The surface covered by the binder lay mostly on loops of a cupin type-2 domain-containing protein from Actinomycetes, with some strand and a little helix alongside. It was rich in charged and polar side chains. The binder was a 91-residue miniprotein.

Target sequence: MLLIRTRDRERLTPNTIPEGYPASSVGRFRIRTDGTARFDRHHHHVPELWFVAAGAGTVTIGDQQVSVVAGDILHTPADTDHDIIAVRQELLVFWWTAPLPDGVSGAHLHRTGEQAAKHLVTVDREPNHA

Starting binder: MGVIDKAKKYLRLRAKQAQSEKTKKLIKKLFKVMKKAKEAGESKKNIRKLIKKLDRMYEEVKAESEGPNLDYARLDVVDDLIVILKKFLKQ

Backbone model:
């Protein structure tokens, strides 16, 4: 498969990814600024890349909190919790998840029930200058 | 180890890691599906039927969680089972 049109299919999963493809999953997600966005702090047993195509927000990777904007690329190492805790401008993120070794799950993995329950993403506005 | 037993082993791992009640409930339902599938036998024909059943279950879970809040935790469990079974069919 040479072209994935994410406006038609938001993700390919380990089930639908072509055999021998250099990823176990690829796709896109949005984090809206209307106060309804939810996200689950999670990890995978393989690395993941996020490509920020538009917007701005605050991400956690392990113990680090990072501000991201359009053009940024994030690397989440294997077994490292990551999360989106705030959004300032509607985020559009494309992801690539590394190929899975045999028997390794591609699912979102959670350490606690609180992580699995998905939290609201805080809408974070910059102060207006008076 | 047969392919259904591999699928059950995967489900046991996921059951230990499941953090939400919805995921735990789905895993219990999937164990029942695997038990019935093992009784039918592990022919390629029967495994194709099992995959079709899992595809329907995938769509049911997806329909319950339509929109920006898709329940990927549950969807990915079903997806992983399908991958295991499809690997068997390629041998």
């Amino acid at each position: 498969m040479l072209l994935i049109r994410t406006r038609d299919r938001e993700r390919l999963t380990p089930n639908t990814i072509p055999e021998g493809y250099p990823a176990s999953s690829v796709g896109r997600f949005r984090i809206r600024t209307d106060g309804t966005a939810r996200f689950d702090r999670h990890h995978h047993h393989v690395p993941e890349l996020w490509f920020v195509a538009a917007g701005a927000g605050t991400v956690t990777i392990g113990d680090q909190q990072v501000s991201v904007v359009a053009g940024d690329i994030l690397h989440t190492p294997a077994d490292t919790d990551h999360d989106i805790i705030a959004v300032r401008q509607e985020l559009l993120v494309f992801w690539w998840t590394a190929p899975l070794p045999d028997g390794v799950s591609g699912a979102h993995l959670h350490r606690t029930g609180e992580q699995a329950a998905k939290h609201l993403v805080t809408v974070d506005r910059e102060p207006n200058h008076a | 180890m047969g392919v259904i037993d591999k699928a059950k082993k995967y489900l046991r791992l996921r059951a230990k890691q499941a953090q939400s009640e919805k995921t735990k409930k789905l895993i219990k339902k999937l164990f029942k599906v695997m038990k019935k599938a093992k009784e039918a036998g592990e022919s390629k024909k029967n495994i194709r039927k099992l995959i079709k059943k899992l595809d329907r279950m995938y769509e049911e879970v997806k329909a319950e969680s339509e929109g920006p809040n898709l329940d990927y935790a549950r969807l990915d469990v079903v997806d992983d089972l399908i991958v295991i079974l499809k690997k068997f069919l390629k041998q």

All structures and effects on binding described here were computed estimates, never measurements. Each round made replacements in the binder and was compared with the template, the best design up to that point.

## Round 1: Positions 19 and 73

Gln19→His/Ala73→Gly altered a loop and helix 4. The starting binder could not be placed reliably on the target, so neither old residue had assignable contacts. The predicted effect was neutral. Placement remained uncertain, and the template stayed.

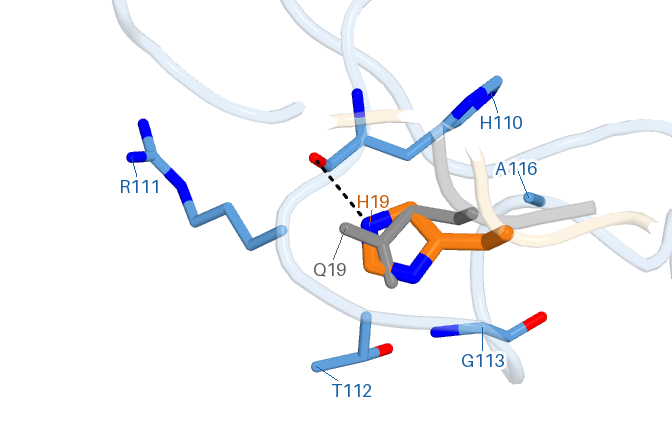
Gln19→His near target His110, Thr112 and Ala116, with the old side chain gray, the new one orange and target residues blue. These views use one predicted model apiece and draw its polar contacts as dashes; the text goes by what most predictions agree on, which may be fewer bonds.

## Round 2: Positions 58 and 80

Tyr58→Val/Asp80→Gln removed an aromatic ring from helix 3 and a charge from helix 4, neither with a known partner. The calculation disfavored the pair, which was dropped. Without a dependable model of the complex, the reason stayed unclear.

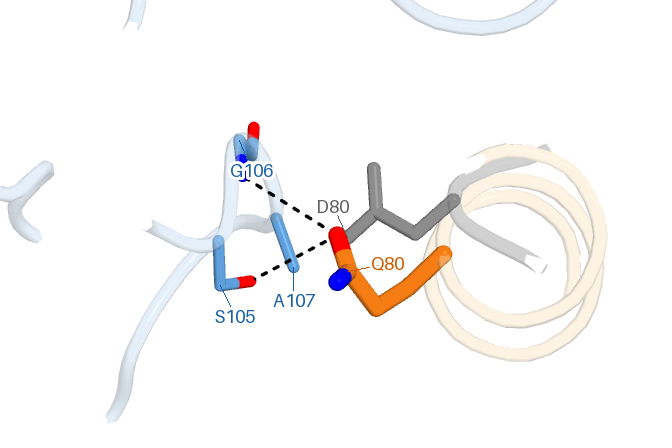
Asp80→Gln near target Ser105, Gly106 and Ala107.

## Round 3: Positions 10 and 55

Tyr10→Gln/Asp55→Tyr changed helices 1 and 3, where contacts were likewise undefined. The predicted effect was negative, and the template was retained. Again, no settled binding mode emerged to explain the result.

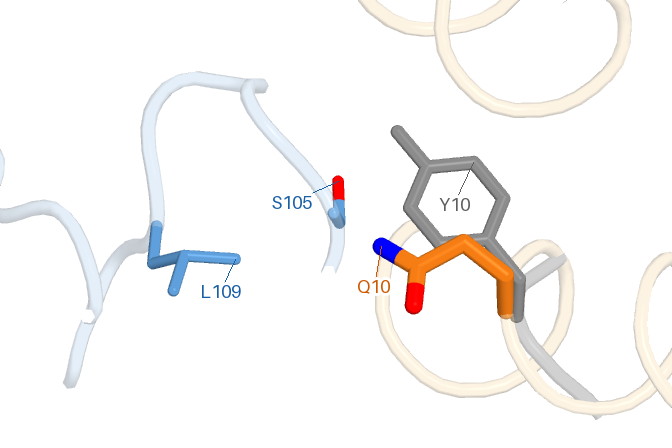
Tyr10→Gln near target Ser105 and Leu109, with the old binder laid onto the new pose.

## Round 4: Position 67

Gly67→Glu put an acidic side chain on a loop residue with no established contacts. This replacement was favored by the calculation and entered the template. The binder now had a defined pose, with Glu67 forming a salt bridge to target Arg28. That charge pair probably helped locate the binder, and replacing a flexible glycine may also have steadied the loop.

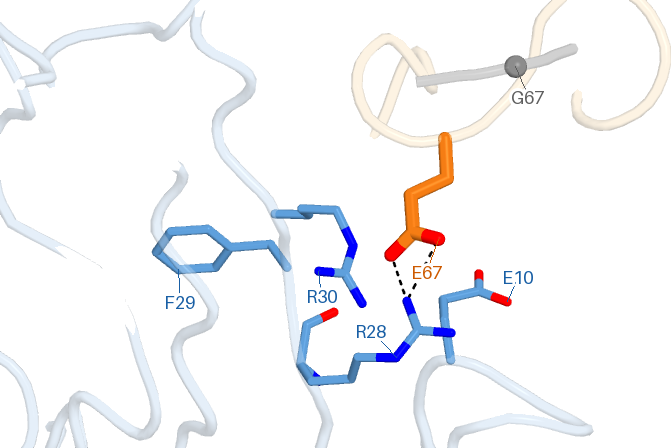
Gly67→Glu near target Glu10, Arg28 and Arg30.

## Round 5: Positions 19 and 73

Next came Gln19→Leu/Ala73→Asp. Gln19 had rested against target Thr112, Gly113 and Ala116 and hydrogen-bonded to the Gly113 backbone, while Ala73 had no lasting partner. The predicted effect was positive, and both were kept.

Leu19 only grazed Ala116, and Asp73 sat near the like charge of target Asp40. However, binder Ala18 now nestled against target His110 and Thr112, so a better-seated loop may have outweighed those apparent costs.

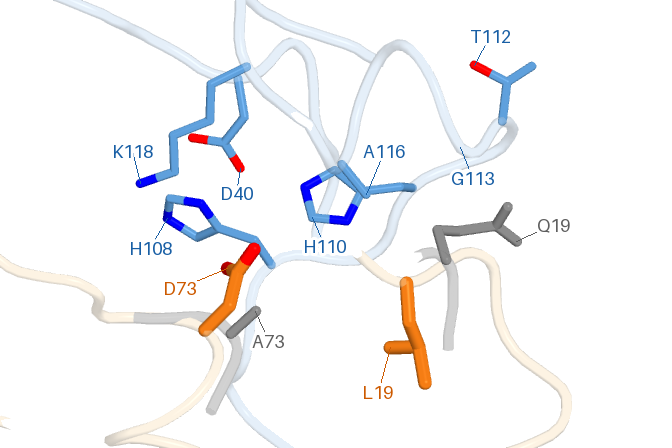
Gln19→Leu/Ala73→Asp near target Asp40, Thr112, Ala116 and Lys118.

## Round 6: Positions 13 and 21

Leu13→Lys/Glu21→Lys changed residues in helices 1 and 2 that made no sustained contact with the target. The calculation favored the pair, and it was carried forward. Neither lysine engaged the target, so contacts did not explain the gain.

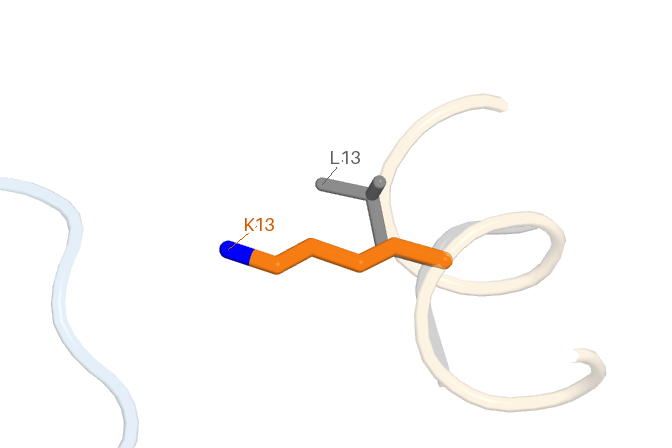
Leu13→Lys, with no target residue close enough to be drawn.

## Round 7: Positions 17 and 76

In Gln17→Arg/Asp76→Asn, the loop glutamine had brushed target Leu109, and the helix 4 aspartate had formed a salt bridge with target Arg11 while lying against Ala107. The predicted effect was strongly negative, and neither was kept.

Arg17 met Leu109 more fully. Asn76 still touched Ala107 but offered Arg11 only a hydrogen bond. Losing the charge pair was the likelier cost, although the two replacements were not separated.

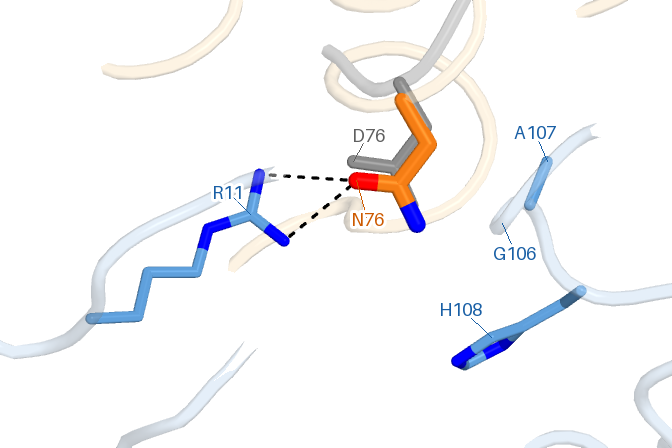
Asp76→Asn near target Arg11 and Ala107.

## Round 8: Position 72

Tyr72→Gln replaced a helix 4 ring that lay against target Arg11. It was disfavored by the calculation and set aside. Gln72 still touched Arg11 and added packing and a hydrogen bond with target His108. Elsewhere, binder Tyr58 lost its hydrogen bond to Arg11, and binder Lys62 its salt bridge to target Glu10. The tyrosine may have organized this polar cluster.

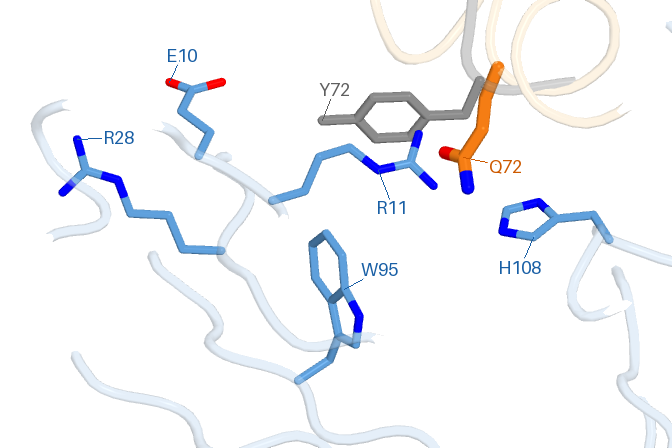
Tyr72→Gln near target Glu10, Arg11 and His108.

## Round 9: Positions 10 and 72

Tyr10→Lys/Tyr72→Leu removed two tyrosines, the first skimming target Ser105 and the second resting on Arg11. The calculation strongly disfavored the pair, leaving the template unchanged. Lys10 hydrogen-bonded to the backbone of target Gly103 and Leu72 still met Arg11, but binder Leu70 lost contact with target Glu10. Leucine possibly supported this region less well than tyrosine, though Lys10 could have contributed.

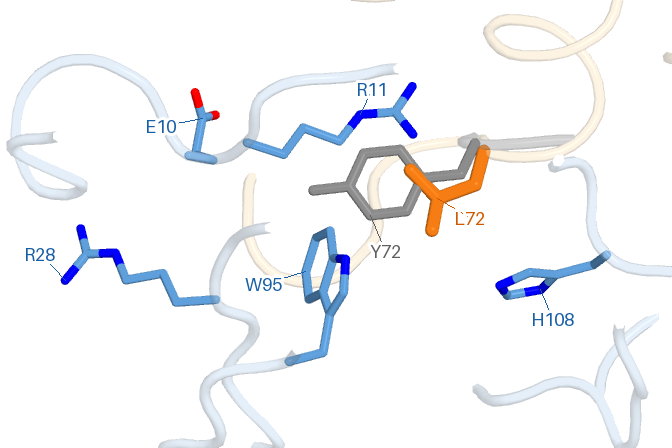
Tyr72→Leu near target Glu10, Arg11 and His108.

## Round 10: Positions 20 and 70

Ser20→Asp/Leu70→Tyr involved two loops. Ser20 had lightly touched target Ala116 and Ala117, and Leu70 had leaned on target Glu10. The predicted effect was positive, and this became the template. Both new residues kept those partners, while the backbone of binder Ala18 gained a hydrogen bond to target His110. A small loop adjustment may have helped, but neither replacement could be credited alone.

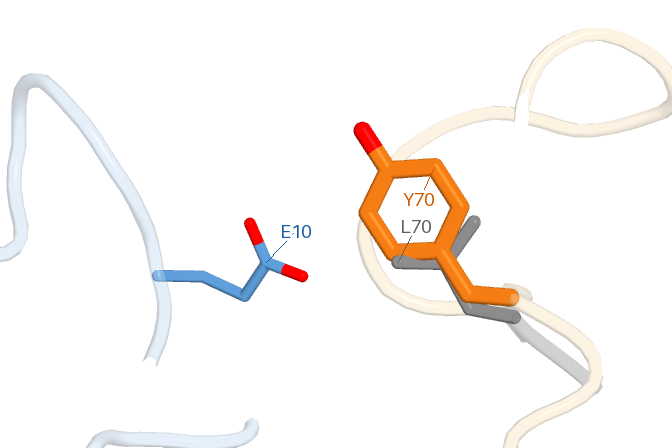
Leu70→Tyr beside target Glu10.

## Round 11: Positions 78 and 82

Val78→Leu/Ile82→Leu exchanged hydrophobic residues in helix 4, where Val78 had no regular target partner and Ile82 adjoined target Asn15. Favored by the calculation, both were adopted. The leucines retained those roles, and binder Asp80 gained contact with target Ser105. Leucine suits helices better than β-branched valine or isoleucine, which may have improved the seating of helix 4.

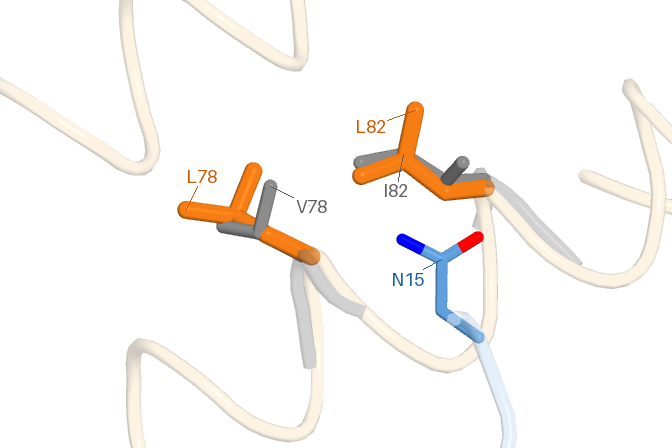
Val78→Leu/Ile82→Leu, shown with target Asn15.

## Round 12: Positions 20 and 76

Asp20→Ile/Asp76→Gln removed two acids, one grazing target Ala116 and Ala117, the other paired with Arg11 and touching Ala107. A large negative effect was predicted, and the pair was discarded.

The pose shifted. Gln76 hydrogen-bonded to the backbone of target Gly106, the salt bridge was gone, and Ile20 grazed only Ala116. Binder Ala18 left target His110 and Thr112, and binder Tyr58 released Arg11. This suggested an anchoring role for Asp76, without isolating it.

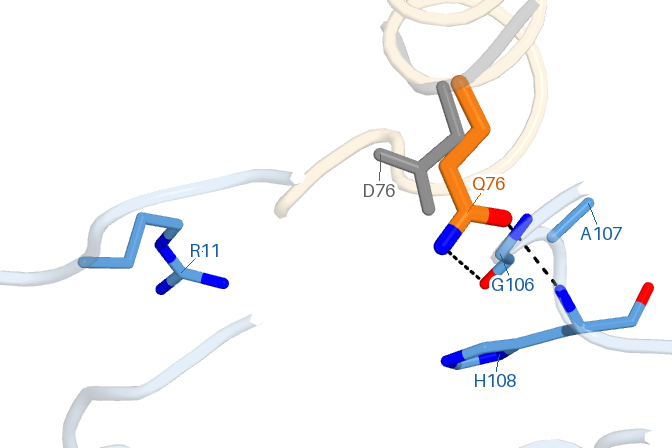
Asp76→Gln near target Arg11, Gly106 and Ala107.

## Round 13: Positions 18 and 72

Before Ala18→Leu/Tyr72→Phe, the alanine fitted against target His110 and Thr112, while the tyrosine lay on Arg11 and hydrogen-bonded to Glu10. The calculation heavily disfavored the combination, and the template stood.

Leu18 extended its contacts to target Arg111, and binder Asp20 paired with target Lys118. Phe72, lacking a hydroxyl, lost the Glu10 bond, and binder Asp80 and Lys87 parted from target Ser105 and Asp102. Either the missing hydroxyl or the added bulk could have unsettled helix 4.

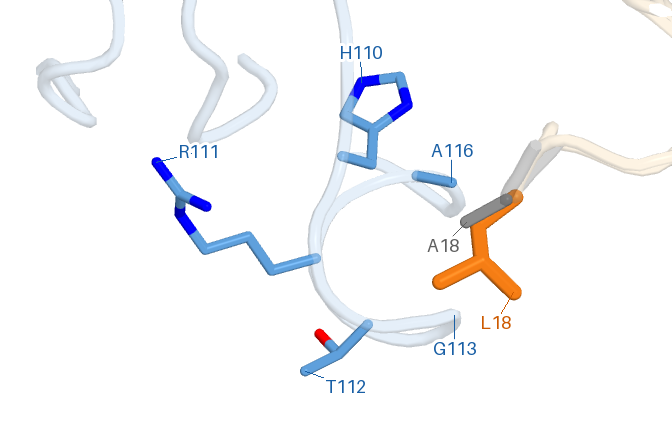
Ala18→Leu near target His110, Arg111 and Thr112.

## Round 14: Positions 70 and 83

Tyr70→Phe/Val83→Ile changed a ring resting on target Glu10 and a valine fitted against target Pro14 and Asn15. The predicted effect was sharply negative, so neither was retained. The binder could no longer be placed reliably. Crowding at position 83 or loss of the hydroxyl was plausible, but no contacts remained to distinguish them.

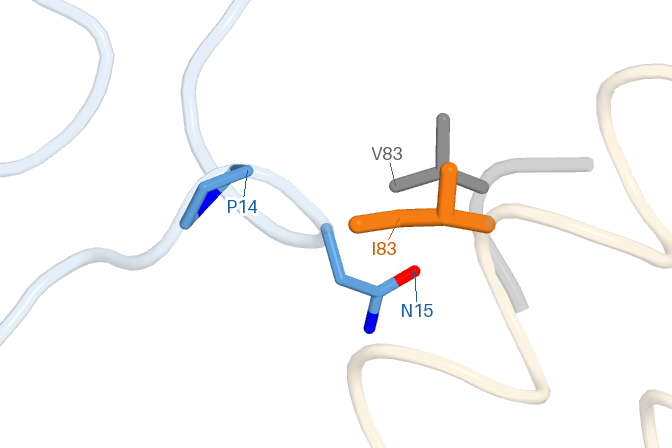
Val83→Ile near target Pro14 and Asn15.

## Round 15: Positions 20 and 76

Asp20→Ser/Asp76→Ser shortened the residue skimming target Ala116 and Ala117 and the one bridging to Arg11. This was strongly disfavored by the calculation and not pursued. Ser20 grazed only Ala116, and Ser76 kept only Ala107. Binder Tyr58, Asp79 and Asp80 lost interactions with target Arg11, Thr13 and Ser105, respectively. As with asparagine and glutamine, a neutral residue at 76 seemed unable to stand in for the acid.

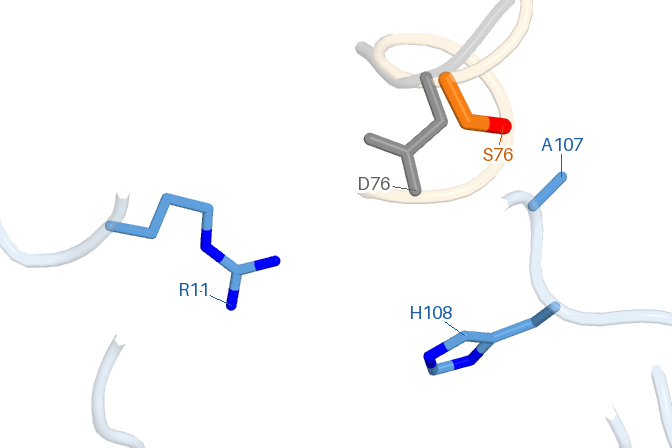
Asp76→Ser near target Arg11 and Ala107.

## Round 16: Positions 18 and 68

Ala18→Ile/Pro68→Ser replaced the loop alanine against target His110 and Thr112 and the loop proline against target Arg30 and Arg32. The predicted effect was negative by a wide margin, and both were dropped. Ile18 held no persistent contact, and Ser68 merely brushed Arg32. Isoleucine was perhaps too bulky, while serine lacked proline's rigidity and nonpolar surface.

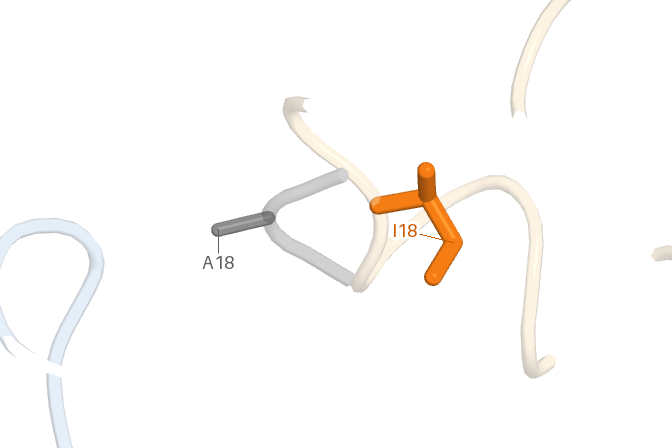
Ala18→Ile, with the old binder laid onto the new pose and no target residue close enough to be drawn.

## Round 17: Positions 58 and 79

Tyr58→Asp/Asp79→Glu altered two hydrogen-bonding residues. Tyr58 had bonded to target Arg11, and Asp79 to target Thr13 and the Asn15 backbone, lying close against both. The calculation strongly disfavored the pair, which was not kept. No trustworthy pose remained. Aspartate may have been too short at 58, or glutamate too long at 79.

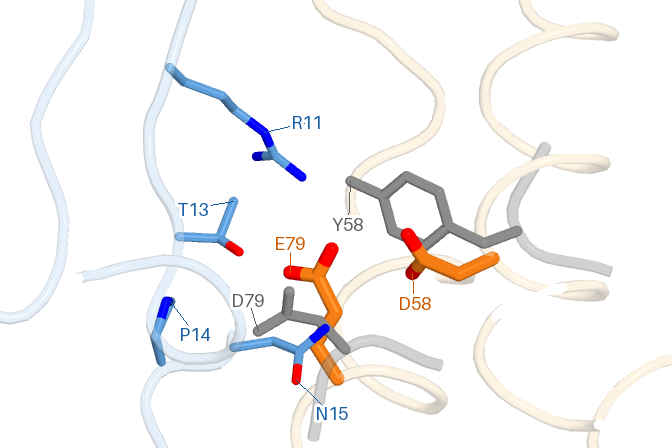
Tyr58→Asp/Asp79→Glu near target Arg11, Thr13 and Asn15.

## What the predictions favored

The best design was the template from round 11, which combined Leu13→Lys/Gln19→Leu/Ser20→Asp/Glu21→Lys/Gly67→Glu/Leu70→Tyr/Ala73→Asp/Val78→Leu/Ile82→Leu. It was greatly favored over the start and had a confidently modelled interface.

Final binder: MGVIDKAKKYLRKRAKQALDKKTKKLIKKLFKVMKKAKEAGESKKNIRKLIKKLDRMYEEVKAESEEPNYDYDRLDVLDDLLVILKKFLKQ

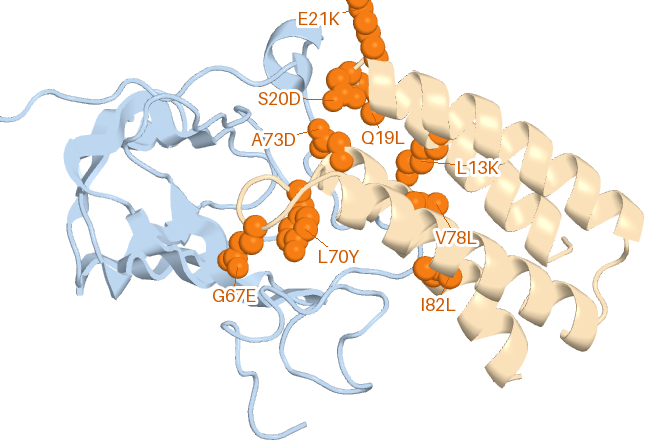
The final complex, with the target pale blue, the binder pale orange and side chains that differ from the start as orange spheres.

The predictions favored acids facing the target's arginines, with binder Glu67 at Arg28 and Asp76 at Arg11. Binder Tyr58, Lys62, Tyr70 and Tyr72 surrounded target Glu10 and Arg11 with rings, hydroxyls and a complementary charge. Along helix 4, a short acid at 79 suited target Thr13 and Asn15, with hydrophobic Leu82 and Val83 covering the Pro14–Asn15 stretch. Binder Asp73, Asp80, Lys86 and Lys87 added polar links to target Lys118, Ser105, Asn15 and Asp102, respectively. In the loops, a small residue at 18 fitted target His110 and Thr112, and proline at 68 fitted Arg30 and Arg32.

Glu67 and Tyr72 had the most direct support, since only those positions were changed alone. On the evidence of paired replacements, the predictions also argued against neutralizing Asp76, enlarging Ala18, Asp79 or Val83, and giving up Pro68 or the interface tyrosines, even when the substitute made new contacts of its own.